The target is 2-oxo-4-hydroxy-4-carboxy-5-ureidoimidazoline decarboxylase from Heyndrickxia.

Target sequence: MMLTIHELNQATQDEFVEQLGGIFEHSPWIPKKAAFFRPFSSLDELHRTMVQIVENSGEDLKLALIREHPNLGERIAMSEDSVSEQKGAGLCDLTRDEYEKFKTANAQYMEKFGFPFILAVRGKNKGQIYGAMLARLDNSREEEIETALQQIYQIAYFRLEELFRTSIENERMEDHEFRSAE

Starting nanobody, numbered sequentially along the chain: EVQLLESGGGEVQPGGSLRLSCAASGFTLSDDWMSWYRQAPGKQREWVSVIFDDGSILYAESVKGRFTISRDNAKNTLYLQMSSLRAEDTAVYYCVRLEYDDDSSDGDYEAYWGQGTLVTVKP

Predicted starting complex, target first:
Amino acid sequence: MMLTIHELNQATQDEFVEQLGGIFEHSPWIPKKAAFFRPFSSLDELHRTMVQIVENSGEDLKLALIREHPNLGERIAMSEDSVSEQKGAGLCDLTRDEYEKFKTANAQYMEKFGFPFILAVRGKNKGQIYGAMLARLDNSREEEIETALQQIYQIAYFRLEELFRTSIENERMEDHEFRSAE
Amino acid sequence: EVQLLESGGGEVQPGGSLRLSCAASGFTLSDDWMSWYRQAPGKQREWVSVIFDDGSILYAESVKGRFTISRDNAKNTLYLQMSSLRAEDTAVYYCVRLEYDDDSSDGDYEAYWGQGTLVTVKP
Repeated sequence: MMLTIHELNQATQDEFVEQLGGIFEHSPWIPKKAAFFRPFSSLDELHRTMVQIVENSGEDLKLALIREHPNLGERIAMSEDSVSEQKGAGLCDLTRDEYEKFKTANAQYMEKFGFPFILAVRGKNKGQIYGAMLARLDNSREEEIETALQQIYQIAYFRLEELFRTSIENERMEDHEFRSAE
Repeated sequence: EVQLLESGGGEVQPGGSLRLSCAASGFTLSDDWMSWYRQAPGKQREWVSVIFDDGSILYAESVKGRFTISRDNAKNTLYLQMSSLRAEDTAVYYCVRLEYDDDSSDGDYEAYWGQGTLVTVKP
């Protein structure tokens, strides 16, 4: 379990890529290149490096990355049973009218852009999420590709935080192990 | 045998330009990751830029917008075009081949370094 920046810096390249495999959906080319820039001094440096790798990739890779991510509107449409997952975003309290508005906006988004609607939802309520969908429907395709990428970068940051937070908690429970690299 | 021969260093005034070249032999330059590093007197080596085998490019923040890495595959040569040079760019610049070896036990790269070429930006 690779749970700290130090452990990631000491990992084999295969371990590094595997541990970071969930950060950007199905895109191992990102952590593969990021491993070149070790050692990293912080989560923020690791995140910034991975963002730079995506930003300097070709449009085909950027679109492939976007298409690998789940469509938020479909996730909203799927689940009265997702109450606990949606609780942080306030999505468990949708009226039928609100639900139909989300579903309609998502269909319009897919029709216009041909790729999933991606939004980092942590810290947002249902009104903010719906407002973002409507505002982004007014974007050009080029503007929306960039907007979707910025959301992916934010999701990646949250996933890195979670990965490191879990490591810190496990490390405290297994505290006093002398060496992490041998 | 792998060889990397840098040239193009010299003295320049602030705001000036230089182009560094790295003639590669013993391998096909476009098959590998190619990079420039630099080392100022009394400092550790510093990454400057990389061009990956797929042609994508990254720059250190300190040189972004001023330096351009490129390669000429027909001449098997790596370039670093430097412009808007500053005193802090004074360093020995190294061409570096990064051979990524999937067959090594840990899946890491092997670095092959040139001899370096000195760039001096006069105050």

All structures and binding outcomes here are computed predictions, and none has been measured in an experiment.

## Trial 1: L58A+Y109F

The starting nanobody is the first template, the design that swaps are made on and compared with. L58A shortens Leu58 in CDR2, which rests against target Phe37. Y109F removes the hydroxyl from Tyr109 in CDR3, which has no stable target contact. Next to the template, the variant is predicted to bind worse, and both swaps are dropped.

Ala58 still meets target Phe37, and Phe109 reaches target Gln13. Alanine probably covers the aromatic ring less fully than leucine, although this trial cannot separate the swaps.

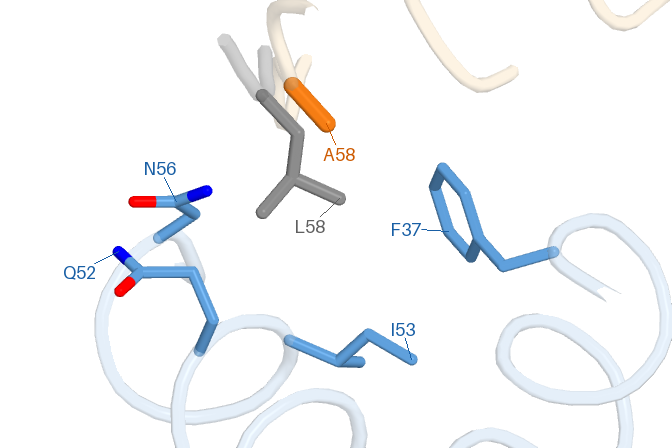
L58A beside target Phe37, Gln52, Ile53 and Asn56, with the old side chain gray, the new one orange and target residues blue. The close-ups each come from a single predicted structure, whose polar contacts are dashed; the text follows the consensus of the predictions, so the two can differ.

## Trial 2: S35Y+F52D

Binder Ser35 in CDR1 grazes target Phe36, while Phe52 in CDR2 lies against target Lys33 and Phe37. Given S35Y+F52D, predicted binding drops sharply, and the template stays.

The variant cannot be placed reliably on the target, so it offers no contacts to interpret. Tyrosine may crowd the space by target Phe36, and aspartate puts a charge where a ring covered nonpolar surface. Either could be responsible.

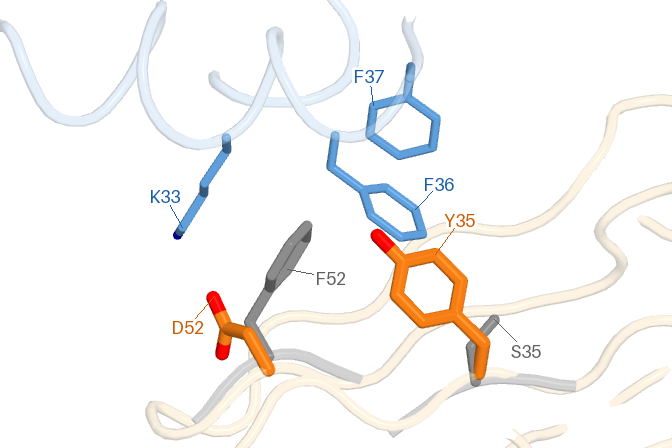
S35Y+F52D laid onto the template's pose, with target Lys33, Phe36 and Phe37.

## Trial 3: D102G

D102G removes the side chain of Asp102, a CDR3 residue with no lasting target contact. Following the swap, the complex shows improved binding in the prediction, and the variant becomes the template.

Gly102 only brushes target Asp14, which seems too little to explain the gain. A plausible reason is that an acidic loop sheds a negative charge near an acidic target residue. Glycine's flexibility may also help the loop settle.

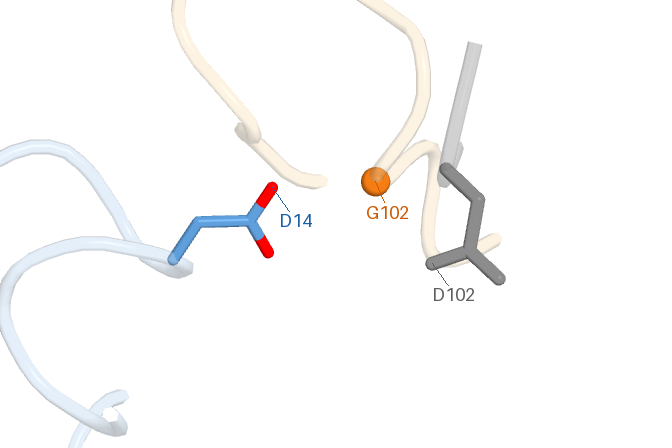
D102G beside target Asp14.

## Trial 4: L58V

L58V shortens binder Leu58, which now contacts target Phe37 and Asn56. With this swap, the binder likely ranks far below the template, so leucine stays.

Val58 keeps target Phe37 but loses Asn56. Binder Val50 gains contact with Phe37, and the backbone of binder Ile57 hydrogen-bonds to Asn56, but these evidently do not compensate. Together with trial 1, this suggests that leucine's reach matters, and valine's branching close to the backbone may add to the poor fit.

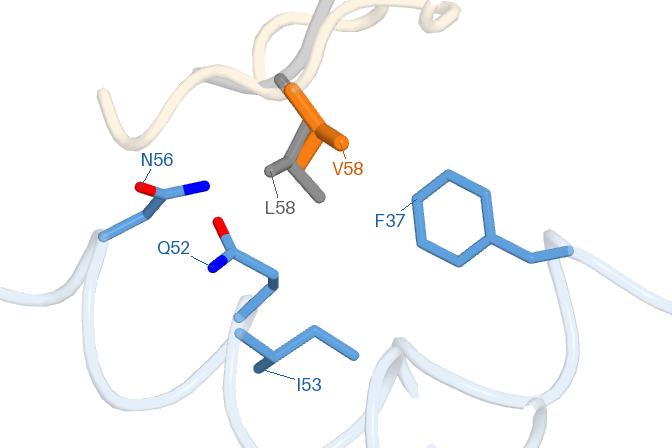
L58V with target Phe37, Gln52, Ile53 and Asn56.

## Trial 5: D103S+Y109F

Binder Asp103 has no stable partner on the target. Tyr109, in the current template, leans on target Gln13 and hydrogen-bonds to the backbone of target Lys32. Next to the template, the D103S+Y109F variant is predicted to bind better, and both swaps are carried forward.

Ser103 lightly touches target Thr12, and Phe109 sits against target Gln13, Ala35 and Phe36. The binder backbone gains hydrogen bonds from Asp101 to target Gln13 and from Gly102 to the backbone of target Asp14. Losing the hydroxyl may let the ring settle on nonpolar surface, while losing another charge may ease the loop's approach. Neither swap can take the credit alone.

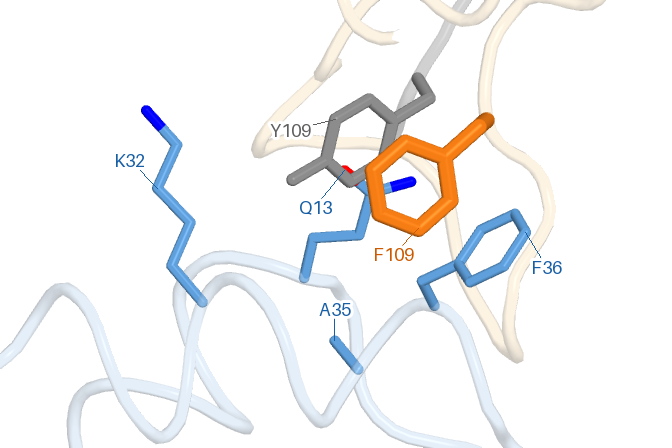
Y109F with target Gln13, Lys32, Ala35 and Phe36.

## Trial 6: I57V+G102Y

Binder Ile57 just reaches target Asn56. The Gly102 backbone hydrogen-bonds to target Thr12 and to the backbone of Gln13 and Asp14. Given I57V+G102Y, modelled binding drops, and the template is kept.

The binder adopts a different pose. Val57 has no steady contact, and Tyr102 merely skims target Gly58, with the glycine's hydrogen bonds gone. A bulky ring probably does not fit where the backbones run so close, though I57V may contribute.

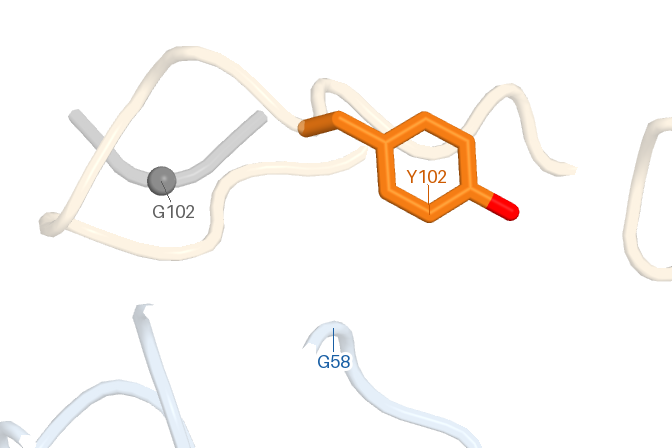
G102Y near target Gly58, with the old binder laid onto the new pose.

## Trial 7: S56I+S105R

Binder Ser56 in CDR2 hydrogen-bonds to target Lys33, and Ser105 in CDR3 brushes target Gln10, Ala11 and Thr12. Following S56I+S105R, the complex shows improved predicted binding, and this variant becomes the template.

Ile56 nestles among target Trp29, Lys33, Asn56 and Ser57, while Arg105 rests on target Thr12. Binder Leu58 trades target Asn56 for Ile53. Binder Tyr37 loses its contact with target Phe36, and Asp101 its hydrogen bond to target Gln13. Isoleucine plausibly fills a partly nonpolar patch that serine leaves open, and arginine further offsets the loop's negative charge. The shares of the two swaps are unresolved.

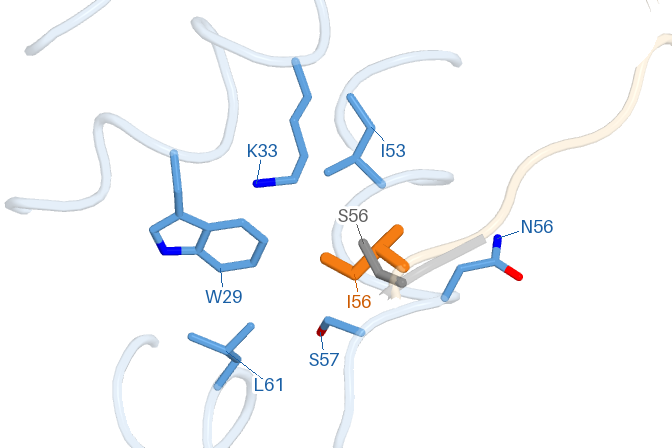
S56I among target Trp29, Lys33, Ile53, Asn56, Ser57 and Leu61.

## Trial 8: S104L

S104L enlarges binder Ser104, whose backbone hydrogen-bonds to that of target Gln13. With this swap, the binder likely ranks alongside the template, which stays.

Leu104 keeps the same bond, and binder Phe52 picks up target Phe37. Because position 104 interacts through its main chain, the side chain probably matters little.

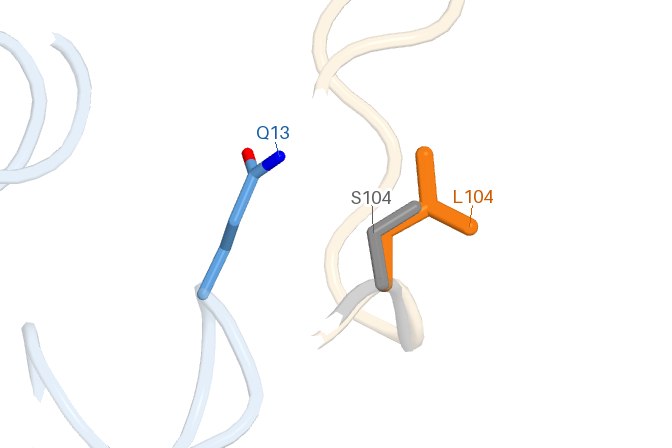
S104L beside target Gln13.

## Trial 9: G102N+G107H

Binder Gly102 makes backbone hydrogen bonds with target Thr12, Gln13 and Asp14, while Gly107 grazes target Gln13, Ala35 and Arg38. Next to the template, the G102N+G107H variant is predicted to bind about equally well, and it is not adopted.

Asn102 only brushes target Asp14, and His107 lightly touches target Gln10 through Gln13 and Arg38. Binder Ser104 loses its bond to target Gln13, while Phe52 gains target Phe37. These backbone bonds appear dispensable or compensated, so position 102 does not strictly require glycine.

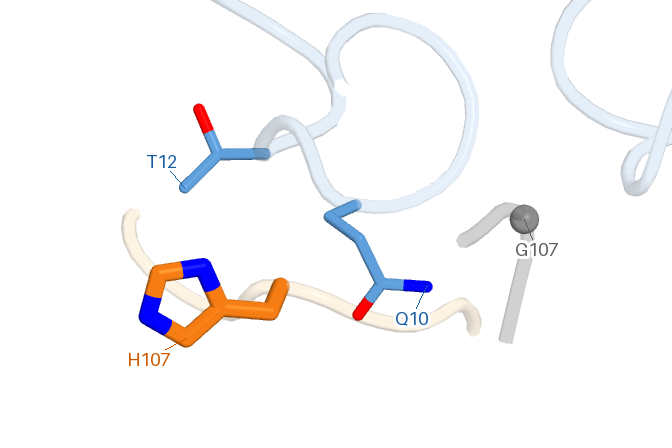
G107H near target Gln10 and Thr12, with the old binder laid onto the new pose.

## Trial 10: D108N

D108N neutralizes binder Asp108, whose backbone hydrogen-bonds to target Gln13. Given this swap, computed binding stays level, and the template is unchanged.

Asn108 makes the same bond. Removing negative charge from CDR3 therefore does not help everywhere, perhaps because this side chain lies clear of the target.

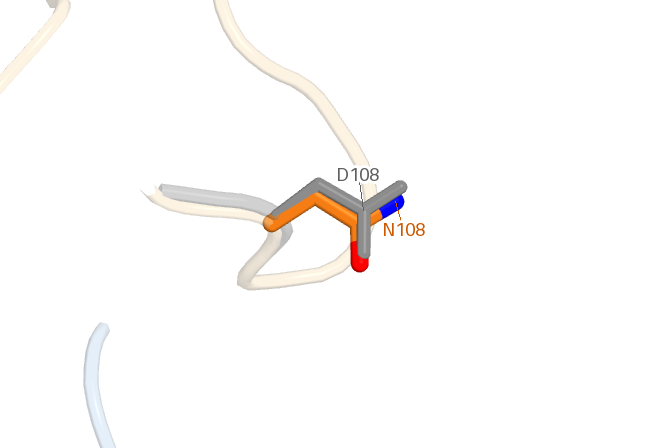
D108N, with no target residue near enough to be drawn.

## Trial 11: S103A

S103A removes the hydroxyl of binder Ser103, which has only glancing contact with target Thr12. Following the swap, the complex shows essentially unchanged predicted binding, and serine is retained.

Ala103 touches Thr12 just as lightly, and binder Arg105 adds a contact with target Ala11. The hydroxyl seems to contribute little. If D103S helps in trial 5, it more likely does so by removing aspartate.

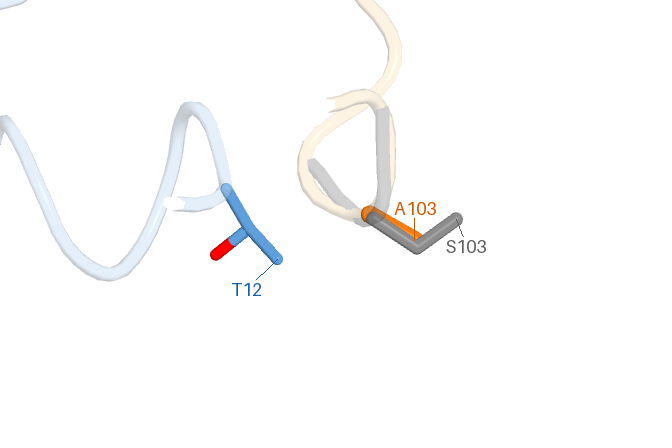
S103A beside target Thr12.

## Trial 12: L98F+Y100D

In CDR3, Leu98 lies against target Phe36. Tyr100 contacts target Gln13 and Lys32 and hydrogen-bonds to Asp14. With L98F+Y100D, the binder likely ranks alongside the template, so neither swap is kept.

Phe98 stays on Phe36, and Asp100 forms a salt bridge with Lys32. Binder Trp33 and Phe52 gain target Phe36 and Phe37, respectively. Meanwhile, binder Gly102 loses its bonds to target Thr12 and Asp14, and Ser104 its bond to target Gln13. The new charge pair and aromatic contacts may balance a looser loop.

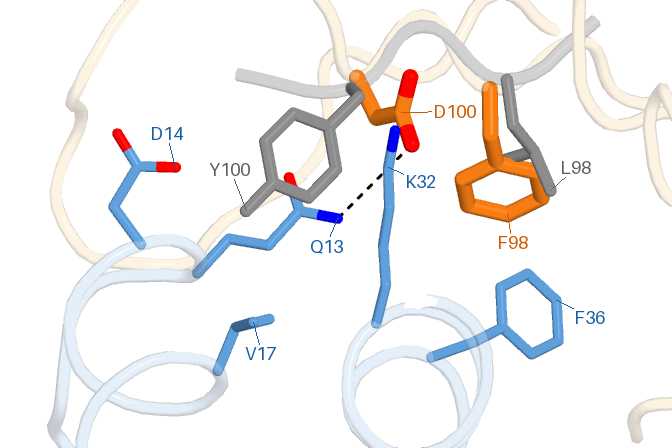
L98F+Y100D with target Gln13, Asp14, Val17, Lys32 and Phe36.

## Trial 13: G102S+D106G

Binder Gly102 holds target Thr12, Gln13 and Asp14 through its backbone, and Asp106 rests against target Gln10. Next to the template, the G102S+D106G variant is expected to bind about as well, and the template stands.

Ser102 has no persistent contact, but the Gly106 backbone now bonds to target Thr12 and the backbone of Asp14. Binder Asp108 loses its bond to target Gln13, while binder Trp33 and Tyr37 gain target Phe36. The loop appears to shift so that another glycine takes over much of the same job.

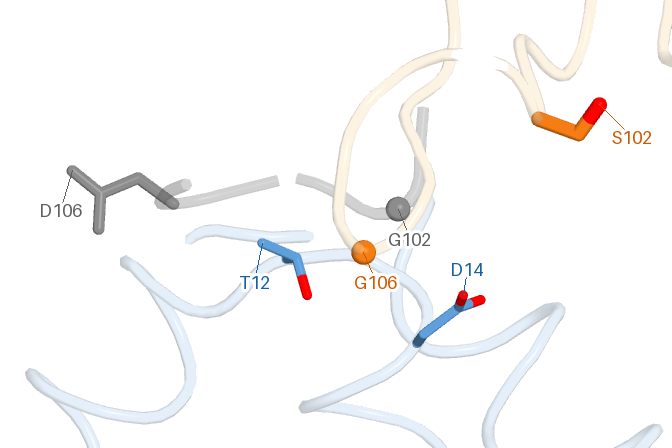
G102S+D106G near target Thr12 and Asp14, with the old binder laid onto the new pose.

## Trial 14: S104L+D108N

Binder Ser104 and Asp108 both use their backbones to hydrogen-bond with target Gln13. Given S104L+D108N, predicted binding stays level, and the pair is left out.

Both bonds persist, and binder Arg105 gains target Ala11. The swaps are as neutral together as apart, consistent with contacts that depend little on the side chains.

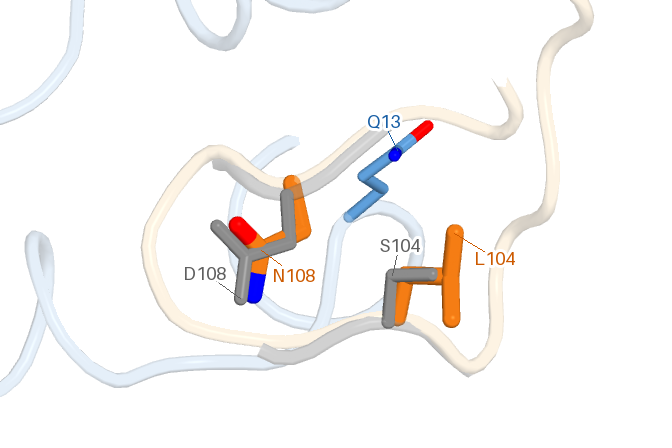
S104L+D108N beside target Gln13.

## Trial 15: L98I+S103K

Binder Leu98 sits on target Phe36, and Ser103 skims target Thr12. Following L98I+S103K, the modelled complex shows about the same binding, and the template is retained.

Ile98 and Lys103 keep those respective contacts. Binder Trp33 and Tyr37 gain target Phe36, and Phe52 gains target Phe37, with no evident benefit. Position 98 seems to accept several hydrophobic shapes, while position 103 probably lies too near the edge for lysine to matter.

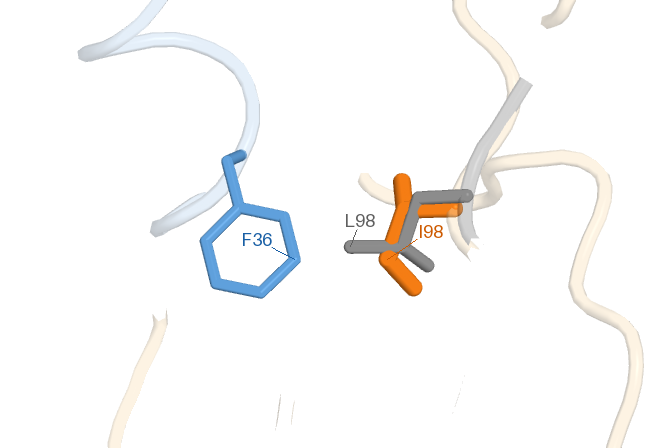
L98I beside target Phe36.

## The final design

The best design is the template from trial 7, carrying S56I+D102G+D103S+S105R+Y109F. It is predicted to bind far better than the starting nanobody, and its interface is modelled with confidence.

Final sequence: EVQLLESGGGEVQPGGSLRLSCAASGFTLSDDWMSWYRQAPGKQREWVSVIFDDGIILYAESVKGRFTISRDNAKNTLYLQMSSLRAEDTAVYYCVRLEYDGSSRDGDFEAYWGQGTLVTVKP

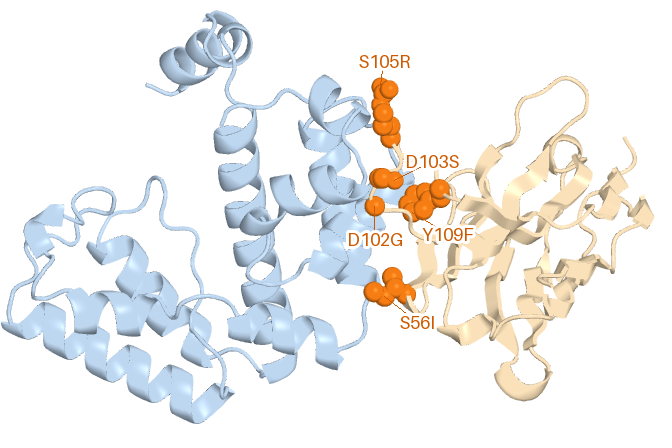
The whole final complex, with the target pale blue, the binder pale orange and side chains that differ from the start as orange spheres.

## What the target wants from a binder

The predictions favor hydrophobic cover for target Phe36 and Phe37, supplied by binder Trp47, Val50, Leu58, Leu98 and Phe109. Position 58 does best with leucine among the residues tried, whereas position 98 also accepts phenylalanine or isoleucine in paired swaps. Target Lys33 is flanked by binder Trp33 and Phe52 and forms a salt bridge with Asp54. Nearby, a hydrophobic residue at binder position 56 extends the interface to target Trp29, though Ile56, like Phe109, shows its benefit only alongside another swap.

Along target Gln10 to Asp14, the predictions favor a less acidic CDR3 that can bring its backbone close. A small, uncharged residue suits position 102, with glycine the best supported. Positions 103, 104 and 108 tolerate variation, and position 100 can meet target Lys32 with tyrosine or, together with L98F, aspartate.

The changes to avoid are shortening Leu58 and returning aspartate to position 102. On the less certain evidence of paired swaps, the predictions also disfavor a bulky ring at binder position 35 or 102 and a negative charge in place of Phe52.